Side-chain substitutions in a minibinder against a MORN repeat protein

The surface this binder covers is a set of strands and adjoining loops on a MORN repeat variant from Salipaludibacillus aurantiacus, offering both nonpolar and charged side chains. The 92-residue minibinder lays its second and third helices against it. All structures and binding effects here are computational predictions, and none has been measured.

Target sequence: MVKYNVVKIEYHDKNGKKIKFDCQDVELFDNTPEYTGYWSAERVTYKDFRLTEKNRSQFIFYTDQHIRLEGRGAVQSNGQNGYSIIGEGELVRK

Starting binder: SAAEEEEERRAVREGEELIAYVERRGVENMDEDEAAQKLSSLFQIYRRLEAGPHAGSPEIRRLIARIARVMKELLERLKRLWAERERAEAAQ

Folding the sequences together gives this model.
């Protein structure tokens, strides 16, 4: 399992508009090479996630180590403290 | 430390209870929100056990393997639900 600190997230909405926002205290976990092929970004706070984000979207994660990671994921509410973005398969380094 | 051992015991108990719940519930009966929440909860327990003082012991390694298996089942359920939603949306 590899952990990254995420400073910015980017995706395209259903209309193809690029959405890009800054992150604080977001952790990206890449489990793909070890146990499940599961990855997750945790504690994401972004108020404008919409129903279309429940369908999977391509997300680009910008880390504090200047690494870009791309993966297809779905947004899930985690109660009071924001969202998770979760997916399966490989997070691709760009 | 004694605090680390207490936290490890708590993680073991929580992991066993959550595994038992998922096995009783059956992943096929979960919707997307439940499957994702249980997957996230199991993942956090996995992290606590990997960081614990006995992470290398056979007992903890066996529990981690059980957690990973249940996480895989939950992820496969999510993949099916995601595929169903995408097909339904494409047909509209």
């Amino acid at each position: 399992m590899v952990k990254y600190n995420v400073v910015k997230i980017e995706y395209h909405d259903k209309n193809g508009k690029k959405i890009k926002f800054d992150c604080q205290d977001v952790e990206l976990f890449d489990n793909t090479p070890e146990y499940t092929g599961y990855w997750s970004a945790e504690r994401v706070t972004y108020k404008d996630f919409r129903l279309t984000e429940k369908n999977r979207s391509q997300f680009i994660f910008y880390t504090d180590q200047h690494i870009r990671l791309e993966g297809r994921g779905a947004v899930q509410s985690n109660g009071q403290n924001g969202y998770s973005i979760i997916g399966e398969g490989e997070l691709v380094r760009k | 430390s004694a605090a680390e051992e207490e936290e490890e015991r708590r993680a073991v108990r929580e992991g066993e209870e959550l595994i038992a719940y998922v096995e009783r519930r059956g992943v096929e009966n979960m919707d997307e929100d439940e499957a994702a929440q249980k997957l996230s909860s199991l993942f956090q327990i996995y992290r606590r056990l990997e960081a614990g003082p006995h992470a290398g012991s056979p007992e903890i390694r066996r529990l981690i393997a059980r957690i990973a298996r249940v996480m895989k089942e939950l992820l496969e359920r999510l993949k099916r639900l995601w595929a169903e939603r995408e097909r339904a949306e494409a047909a509209q």

Each mutant is made from the current lead, initially the starting binder, and is compared with it.

The first mutant is F43R/E50L, in helix 2. Binder Phe43 rests against target Met1, Phe29 and Tyr38, while Glu50 has no steady partner. Grafting this pair onto the current lead is predicted to loosen its grip. No reliable bound arrangement emerges, plausibly because arginine brings charge into a largely nonpolar patch.

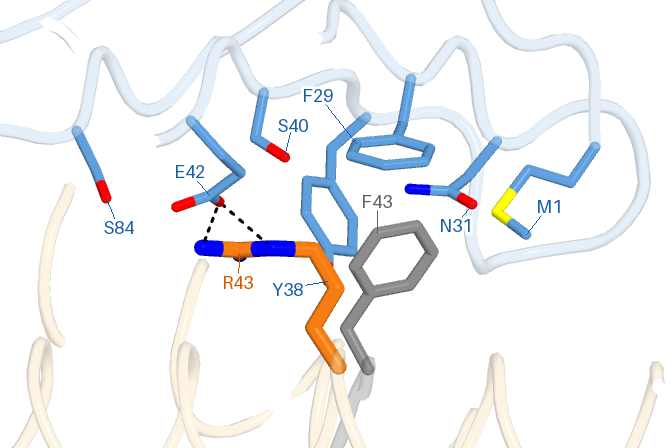
F43R near target Met1, Phe29 and Tyr38, with the old side chain gray, the new one orange and target residues blue. These views use one predicted model apiece and draw its polar contacts as dashes; the text counts only contacts that most of the models share.

In R47M/E86H, the binder gives up Arg47, which lies against target Met1 and Phe29, and Glu86, which forms salt bridges with target Arg56 and Arg72. Under these substitutions, predicted binding is much worse. The binder cannot be placed with confidence. Losing the salt bridges may contribute, though either change could be responsible.

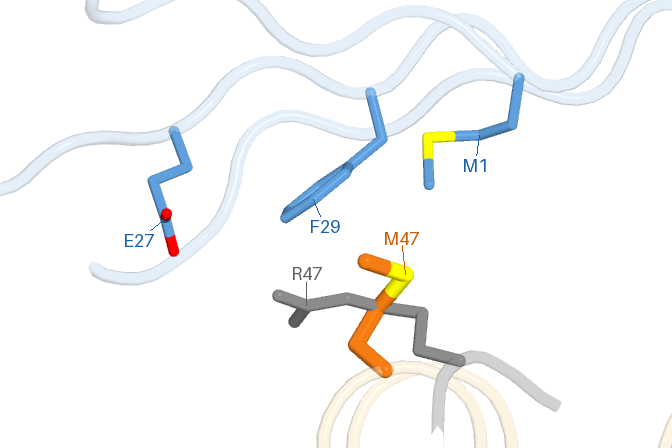
R47M with target Met1, Glu27 and Phe29.

R10E/L39I alters binder Arg10, which has no lasting target contact, and Leu39, which touches target Tyr38. The complex bearing this pair is likely about as tight as that of the current lead, which is retained. Isoleucine still meets Tyr38, as suits a similarly sized nonpolar residue, although binder Glu32 loses its hydrogen bond to target Gln76.

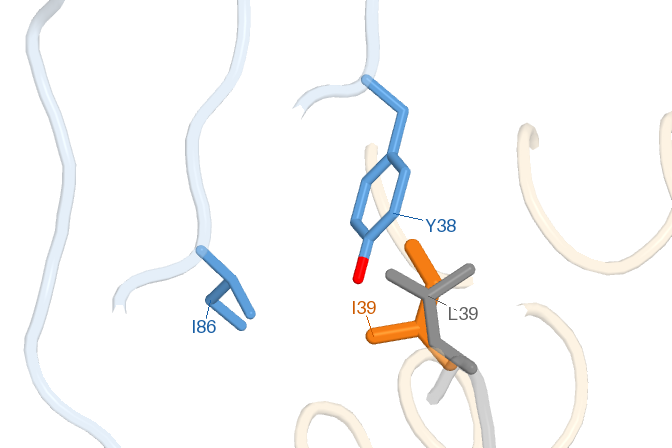
L39I with target Tyr38 and Ile86.

E32T/E86Y replaces binder Glu32, hydrogen-bonded to target Gln76, and Glu86, paired with the target arginines. With both changes, modelled binding weakens sharply. The binding geometry is uncertain, but neutral tyrosine cannot supply a salt bridge, and threonine may be too short to reach Gln76.

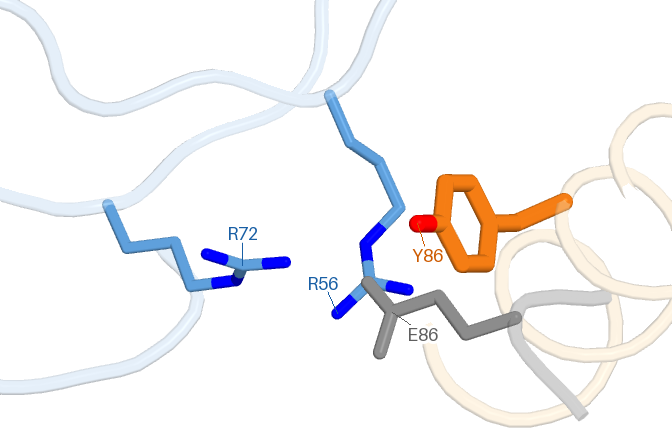
E86Y with target Arg56 and Arg72.

R85K/E89R changes binder Arg85, which leans on target Lys54, and Glu89, which has no regular partner. Given these substitutions, the model expects greatly diminished binding and finds no dependable complex. Replacing an acid with a base near the target's Lys54 and Arg56 may be unfavorable, and lysine may be a poor substitute for arginine's broad tip.

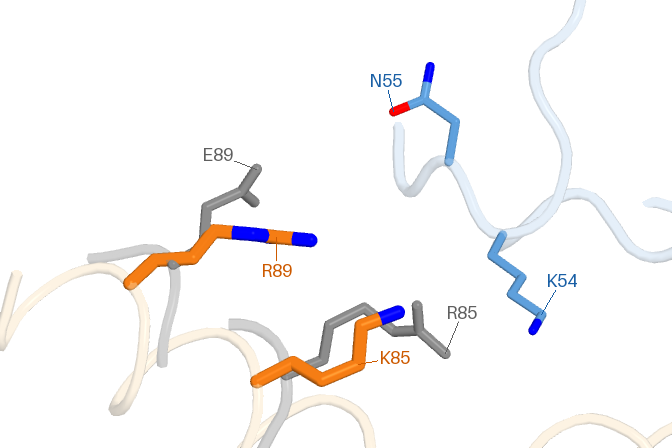
R85K/E89R with target Lys54 and Asn55.

Y46W/R47K/L75V involves both contacting helices. Binder Tyr46 touches target Met1 and hydrogen-bonds to Glu34, binder Arg47 meets Met1 and Phe29, and binder Leu75 meets Tyr38. If these changes are introduced, binding is expected to weaken greatly. Each preserves the general chemistry while altering shape, but without a trustworthy model of the complex the cause remains open.

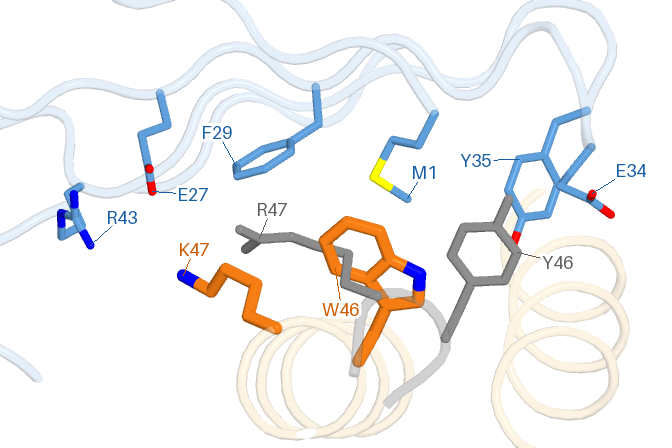
Y46W/R47K with target Met1, Phe29, Glu34 and Tyr35.

E86K/E89M replaces the binder's salt-bridging Glu86 and its unpartnered Glu89. Grafting the pair onto the current lead loosens its predicted grip considerably. No convincing placement is found. Lysine would face target Arg56 and Arg72 with like charge, and together with the histidine and tyrosine mutants this suggests that binder position 86 needs an acid.

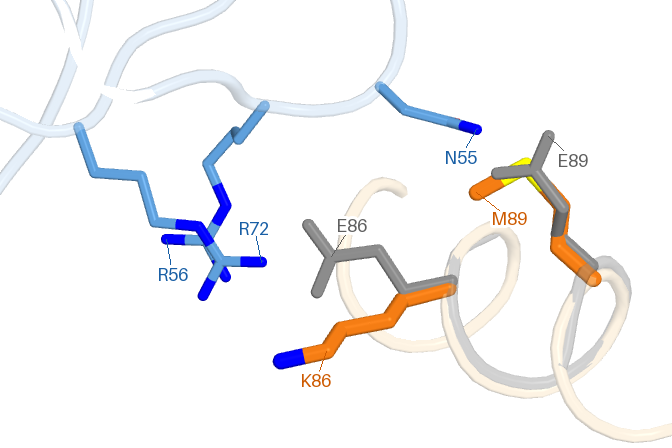
E86K/E89M laid onto the earlier design's pose, with target Asn55, Arg56 and Arg72.

Y21E/L39W changes binder Tyr21, in helix 1 with no steady target contact, and Leu39, beside target Tyr38. Under this pair, predicted binding is better, and the mutant becomes the current lead. The new tryptophan reaches target Ser40 and Ile86, while binder Lys72 gains contact with target Tyr38 and binder Phe43 loses it. The large ring probably fills space that leucine and isoleucine leave open, though the effect of binder Glu21, still unpartnered, is not tested separately.

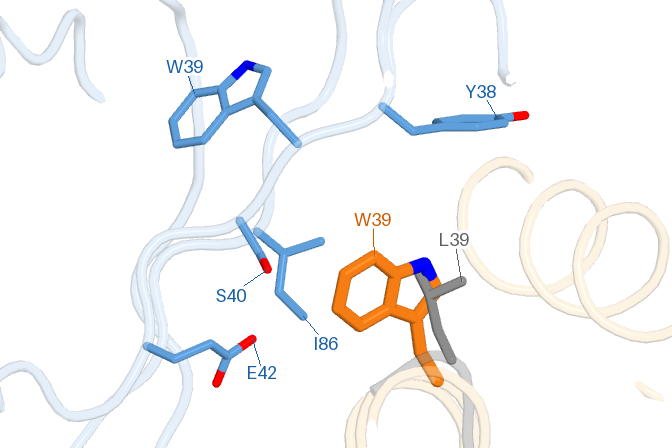
L39W with target Tyr38, Ser40 and Ile86.

In E32D/E50R/A83F, binder Glu32 starts hydrogen-bonded to target Gln76, binder Glu50 sits near the like-charged target Glu34, and binder Ala83 grazes target Arg56. The resulting complex is likely much looser than with the current lead. Binder Arg50 does form a salt bridge with Glu34, but the shorter Asp32 only brushes Gln76 and Phe83 adds little contact. A new charge pair does not guarantee a better prediction.

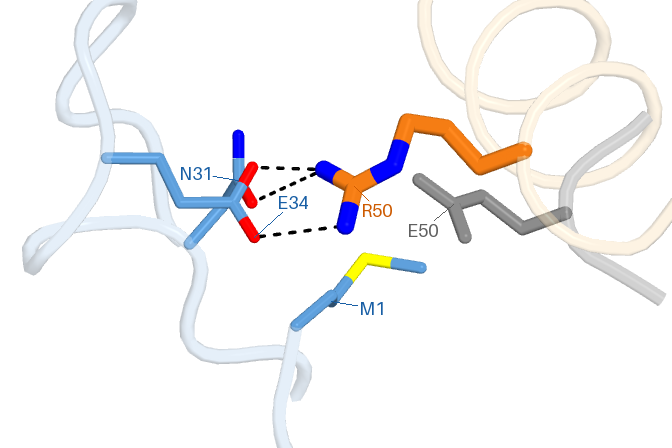
E50R with target Met1, Asn31 and Glu34.

K79M/R85D replaces binder Lys79 and Arg85, which lie along target Glu88 and Lys54, respectively, and hydrogen-bond to their backbones. With these substitutions, computed binding weakens substantially. Methionine still touches Glu88, whereas aspartate merely skims target Arg56. Neither side chain can donate a hydrogen bond to a backbone carbonyl, which may explain the loss.

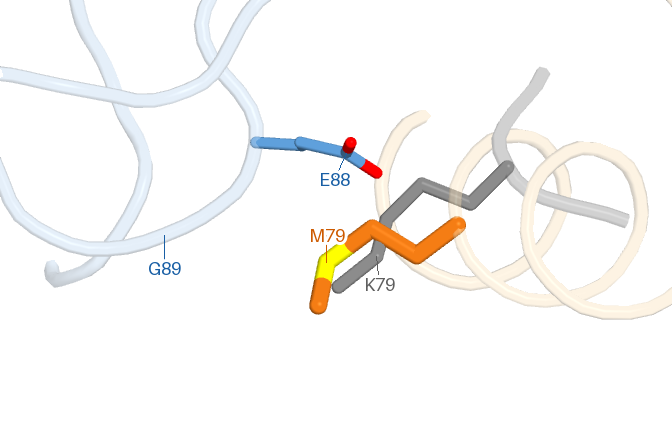
K79M with target Glu88 and Gly89.

Y46K/A68P/L75M alters binder Tyr46, which contacts target Met1, Glu34 and Tyr35; binder Ala68, against Tyr35; and binder Leu75, against target Tyr38 and Glu88. Given this set, the model expects much poorer binding. Lys46 makes only glancing target contacts, and Met75 keeps Glu88 but leaves Tyr38. Pro68 retains Tyr35 and shows a backbone hydrogen bond to Tyr38, yet proline may strain helix 3.

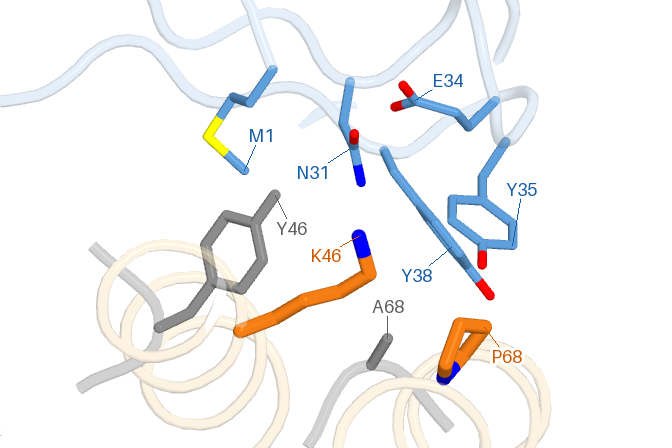
Y46K/A68P with target Met1, Glu34, Tyr35 and Tyr38.

W39S/R85W replaces binder Trp39, seated on target Ser40 and Ile86, and binder Arg85, hydrogen-bonded to the backbone of target Lys54. If both are introduced, binding is predicted to weaken greatly. The model settles on no reliable arrangement. Serine would leave the ring's space empty, and tryptophan may be unable to reproduce arginine's backbone contact.

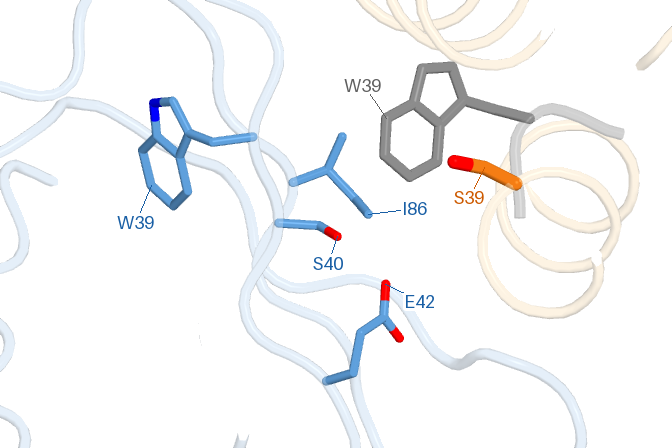
W39S with target Trp39, Ser40, Glu42 and Ile86.

S40L/I64V changes two lightly engaged binder residues: Ser40 skims target Asn78 and Ser84, and Ile64 skims target Tyr35. Grafting them onto the current lead greatly improves its predicted grip, and this mutant takes over. Leu40 nestles against target Gln76, Ser84 and Ile86, while Val64 has no steady contact. Binder Asp33 replaces Glu32 in hydrogen-bonding to Gln76, and binder Gln37 bonds to the backbone of target Ser77. Leucine filling an underused space is the likeliest explanation, although the substitutions are not separated.

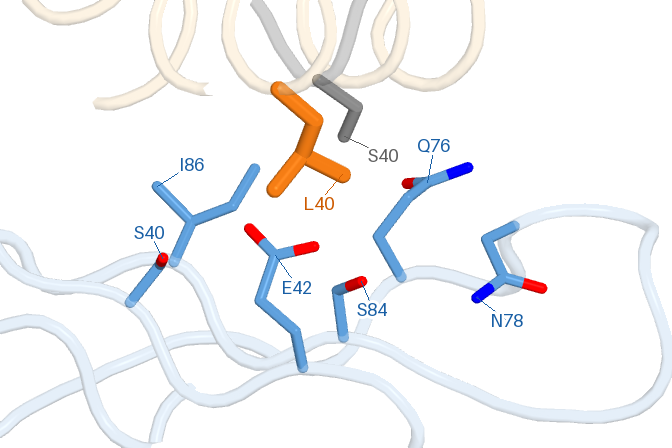
S40L with target Gln76, Asn78, Ser84 and Ile86.

In F43L/R47Q/L75A, binder Phe43 begins on a broad target patch including Met1, Phe29, Tyr38 and Trp39. Binder Arg47 meets target Met1 and Phe29, and binder Leu75 meets target Tyr38 and Glu88. Under these changes, modelled binding is far worse. Gln47 keeps its neighbors and Ala75 still touches Tyr38, but Leu43 makes only faint contact. As with arginine earlier, losing the aromatic ring at 43 is a plausible cause.

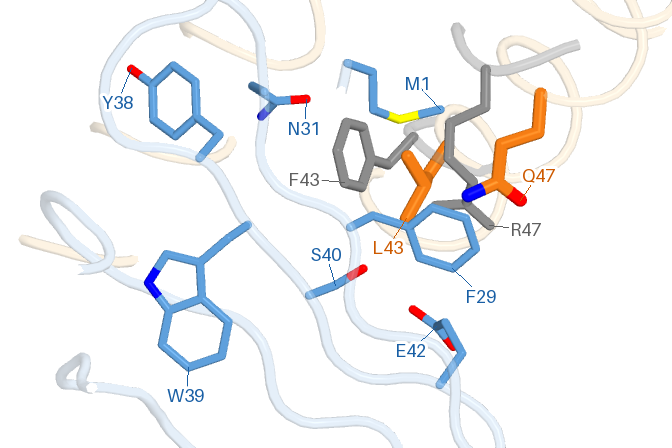
F43L/R47Q with target Met1, Phe29, Tyr38 and Trp39.

Q37R/M71I/W82R replaces binder Gln37, bonded to the backbone of target Ser77; binder Met71, against target Tyr38; and binder Trp82, spread over target Arg56, Ala74, Ile86 and Glu88. The complex bearing these substitutions is likely far looser, and its geometry is unresolved. Arginine at 82 would remove a broad ring and put positive charge near Arg56, though the other changes may also matter.

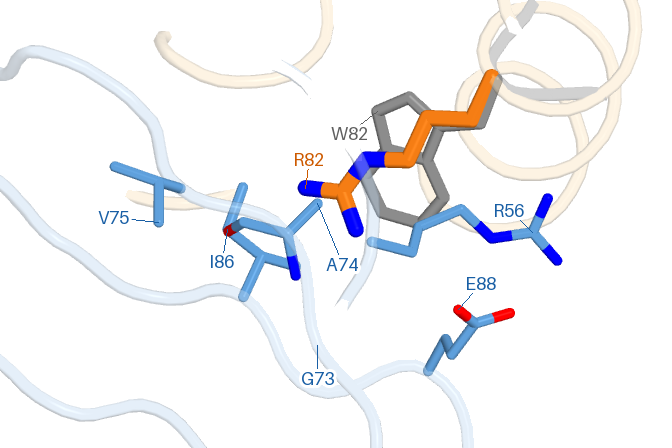
W82R laid onto the earlier design's pose, with target Arg56, Ala74, Ile86 and Glu88.

Y46M/L75K/E86D alters binder Tyr46, now against target Met1 and Asn31; binder Leu75, against target Tyr38 and Glu88; and binder Glu86, paired with target Arg56 and Arg72. With these changes, predicted binding improves, giving a new current lead. Met46 fits against target Met1, Tyr35 and Tyr38, Lys75 hydrogen-bonds to the backbones of target Gly37 and Gly87, and Asp86 keeps the Arg56 salt bridge. Flexible nonpolar contact and new backbone bonds may outweigh losses such as the Arg72 pairing, but no single substitution can be credited.

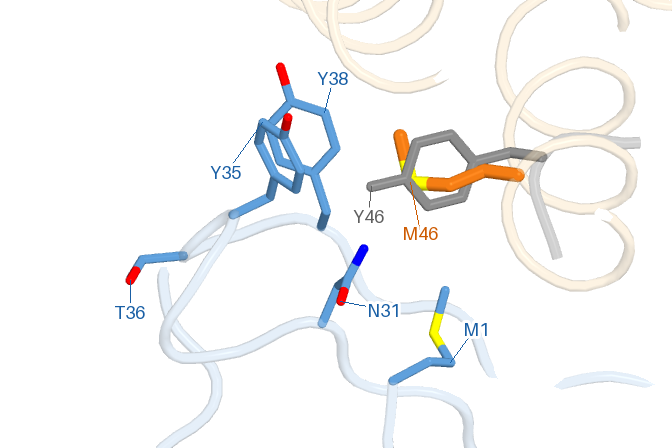
Y46M with target Met1, Asn31, Tyr35 and Tyr38.

W39L/K75L restores two leucines, replacing binder Trp39, against target Tyr38 and Ile86, and binder Lys75, bonded to the target's glycine backbones. Given these reversions, the model expects greatly diminished binding. Leu39 reaches only Tyr38, Leu75 makes just marginal contact, and binder Phe43 and Met46 lose part of their footing. The ring and the amine probably help seat the helices, although their shares are unknown.

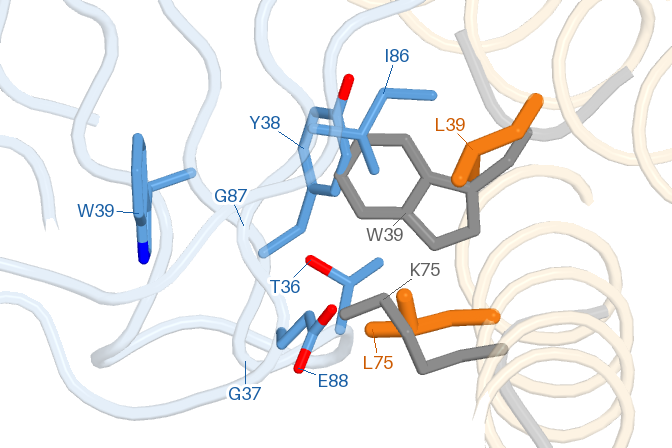
W39L/K75L with target Gly37, Tyr38, Ile86 and Gly87.

The best design overall carries Y21E/L39W/S40L/Y46M/I64V/L75K/E86D. It is predicted to bind far better than the starting binder, with a confidently modelled interface.

Final binder: SAAEEEEERRAVREGEELIAEVERRGVENMDEDEAAQKWLSLFQIMRRLEAGPHAGSPEIRRLVARIARVMKELKERLKRLWAERDRAEAAQ

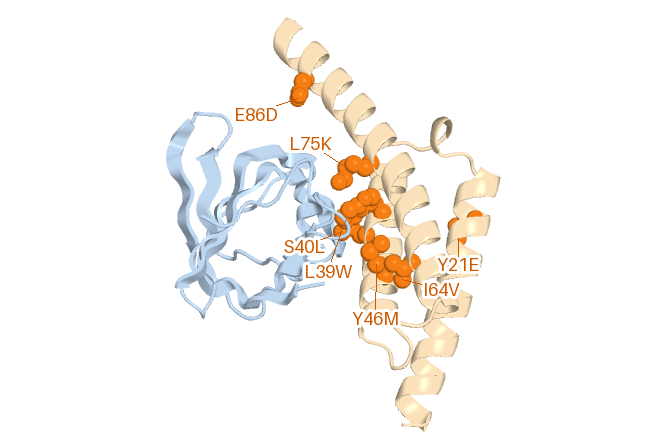
The final complex, with the target pale blue, the binder pale orange and side chains that differ from the start as orange spheres.

Against this target, the predictions favor large nonpolar side chains along binder helix 2: tryptophan at 39 and leucine at 40 around target Ile86, and phenylalanine at 43 and methionine at 46 over target Met1 and Tyr38. Binder Arg47 lies alongside, forming a salt bridge with target Glu42. On helix 3, they favor Met71 against target Tyr38, Trp82 over target Arg56 and Ala74, long hydrogen-bond donors at 75 and 85 that reach the target backbone, Lys79 beside target Glu88, and an acid at 86 facing Arg56. They disfavor smaller side chains at binder positions 39 and 43, positive charge at 43, 46 or 82, loss of the acid at 86, and probably proline within helix 3. Because every mutant combines substitutions, these preferences are inferences, strongest where several mutants agree.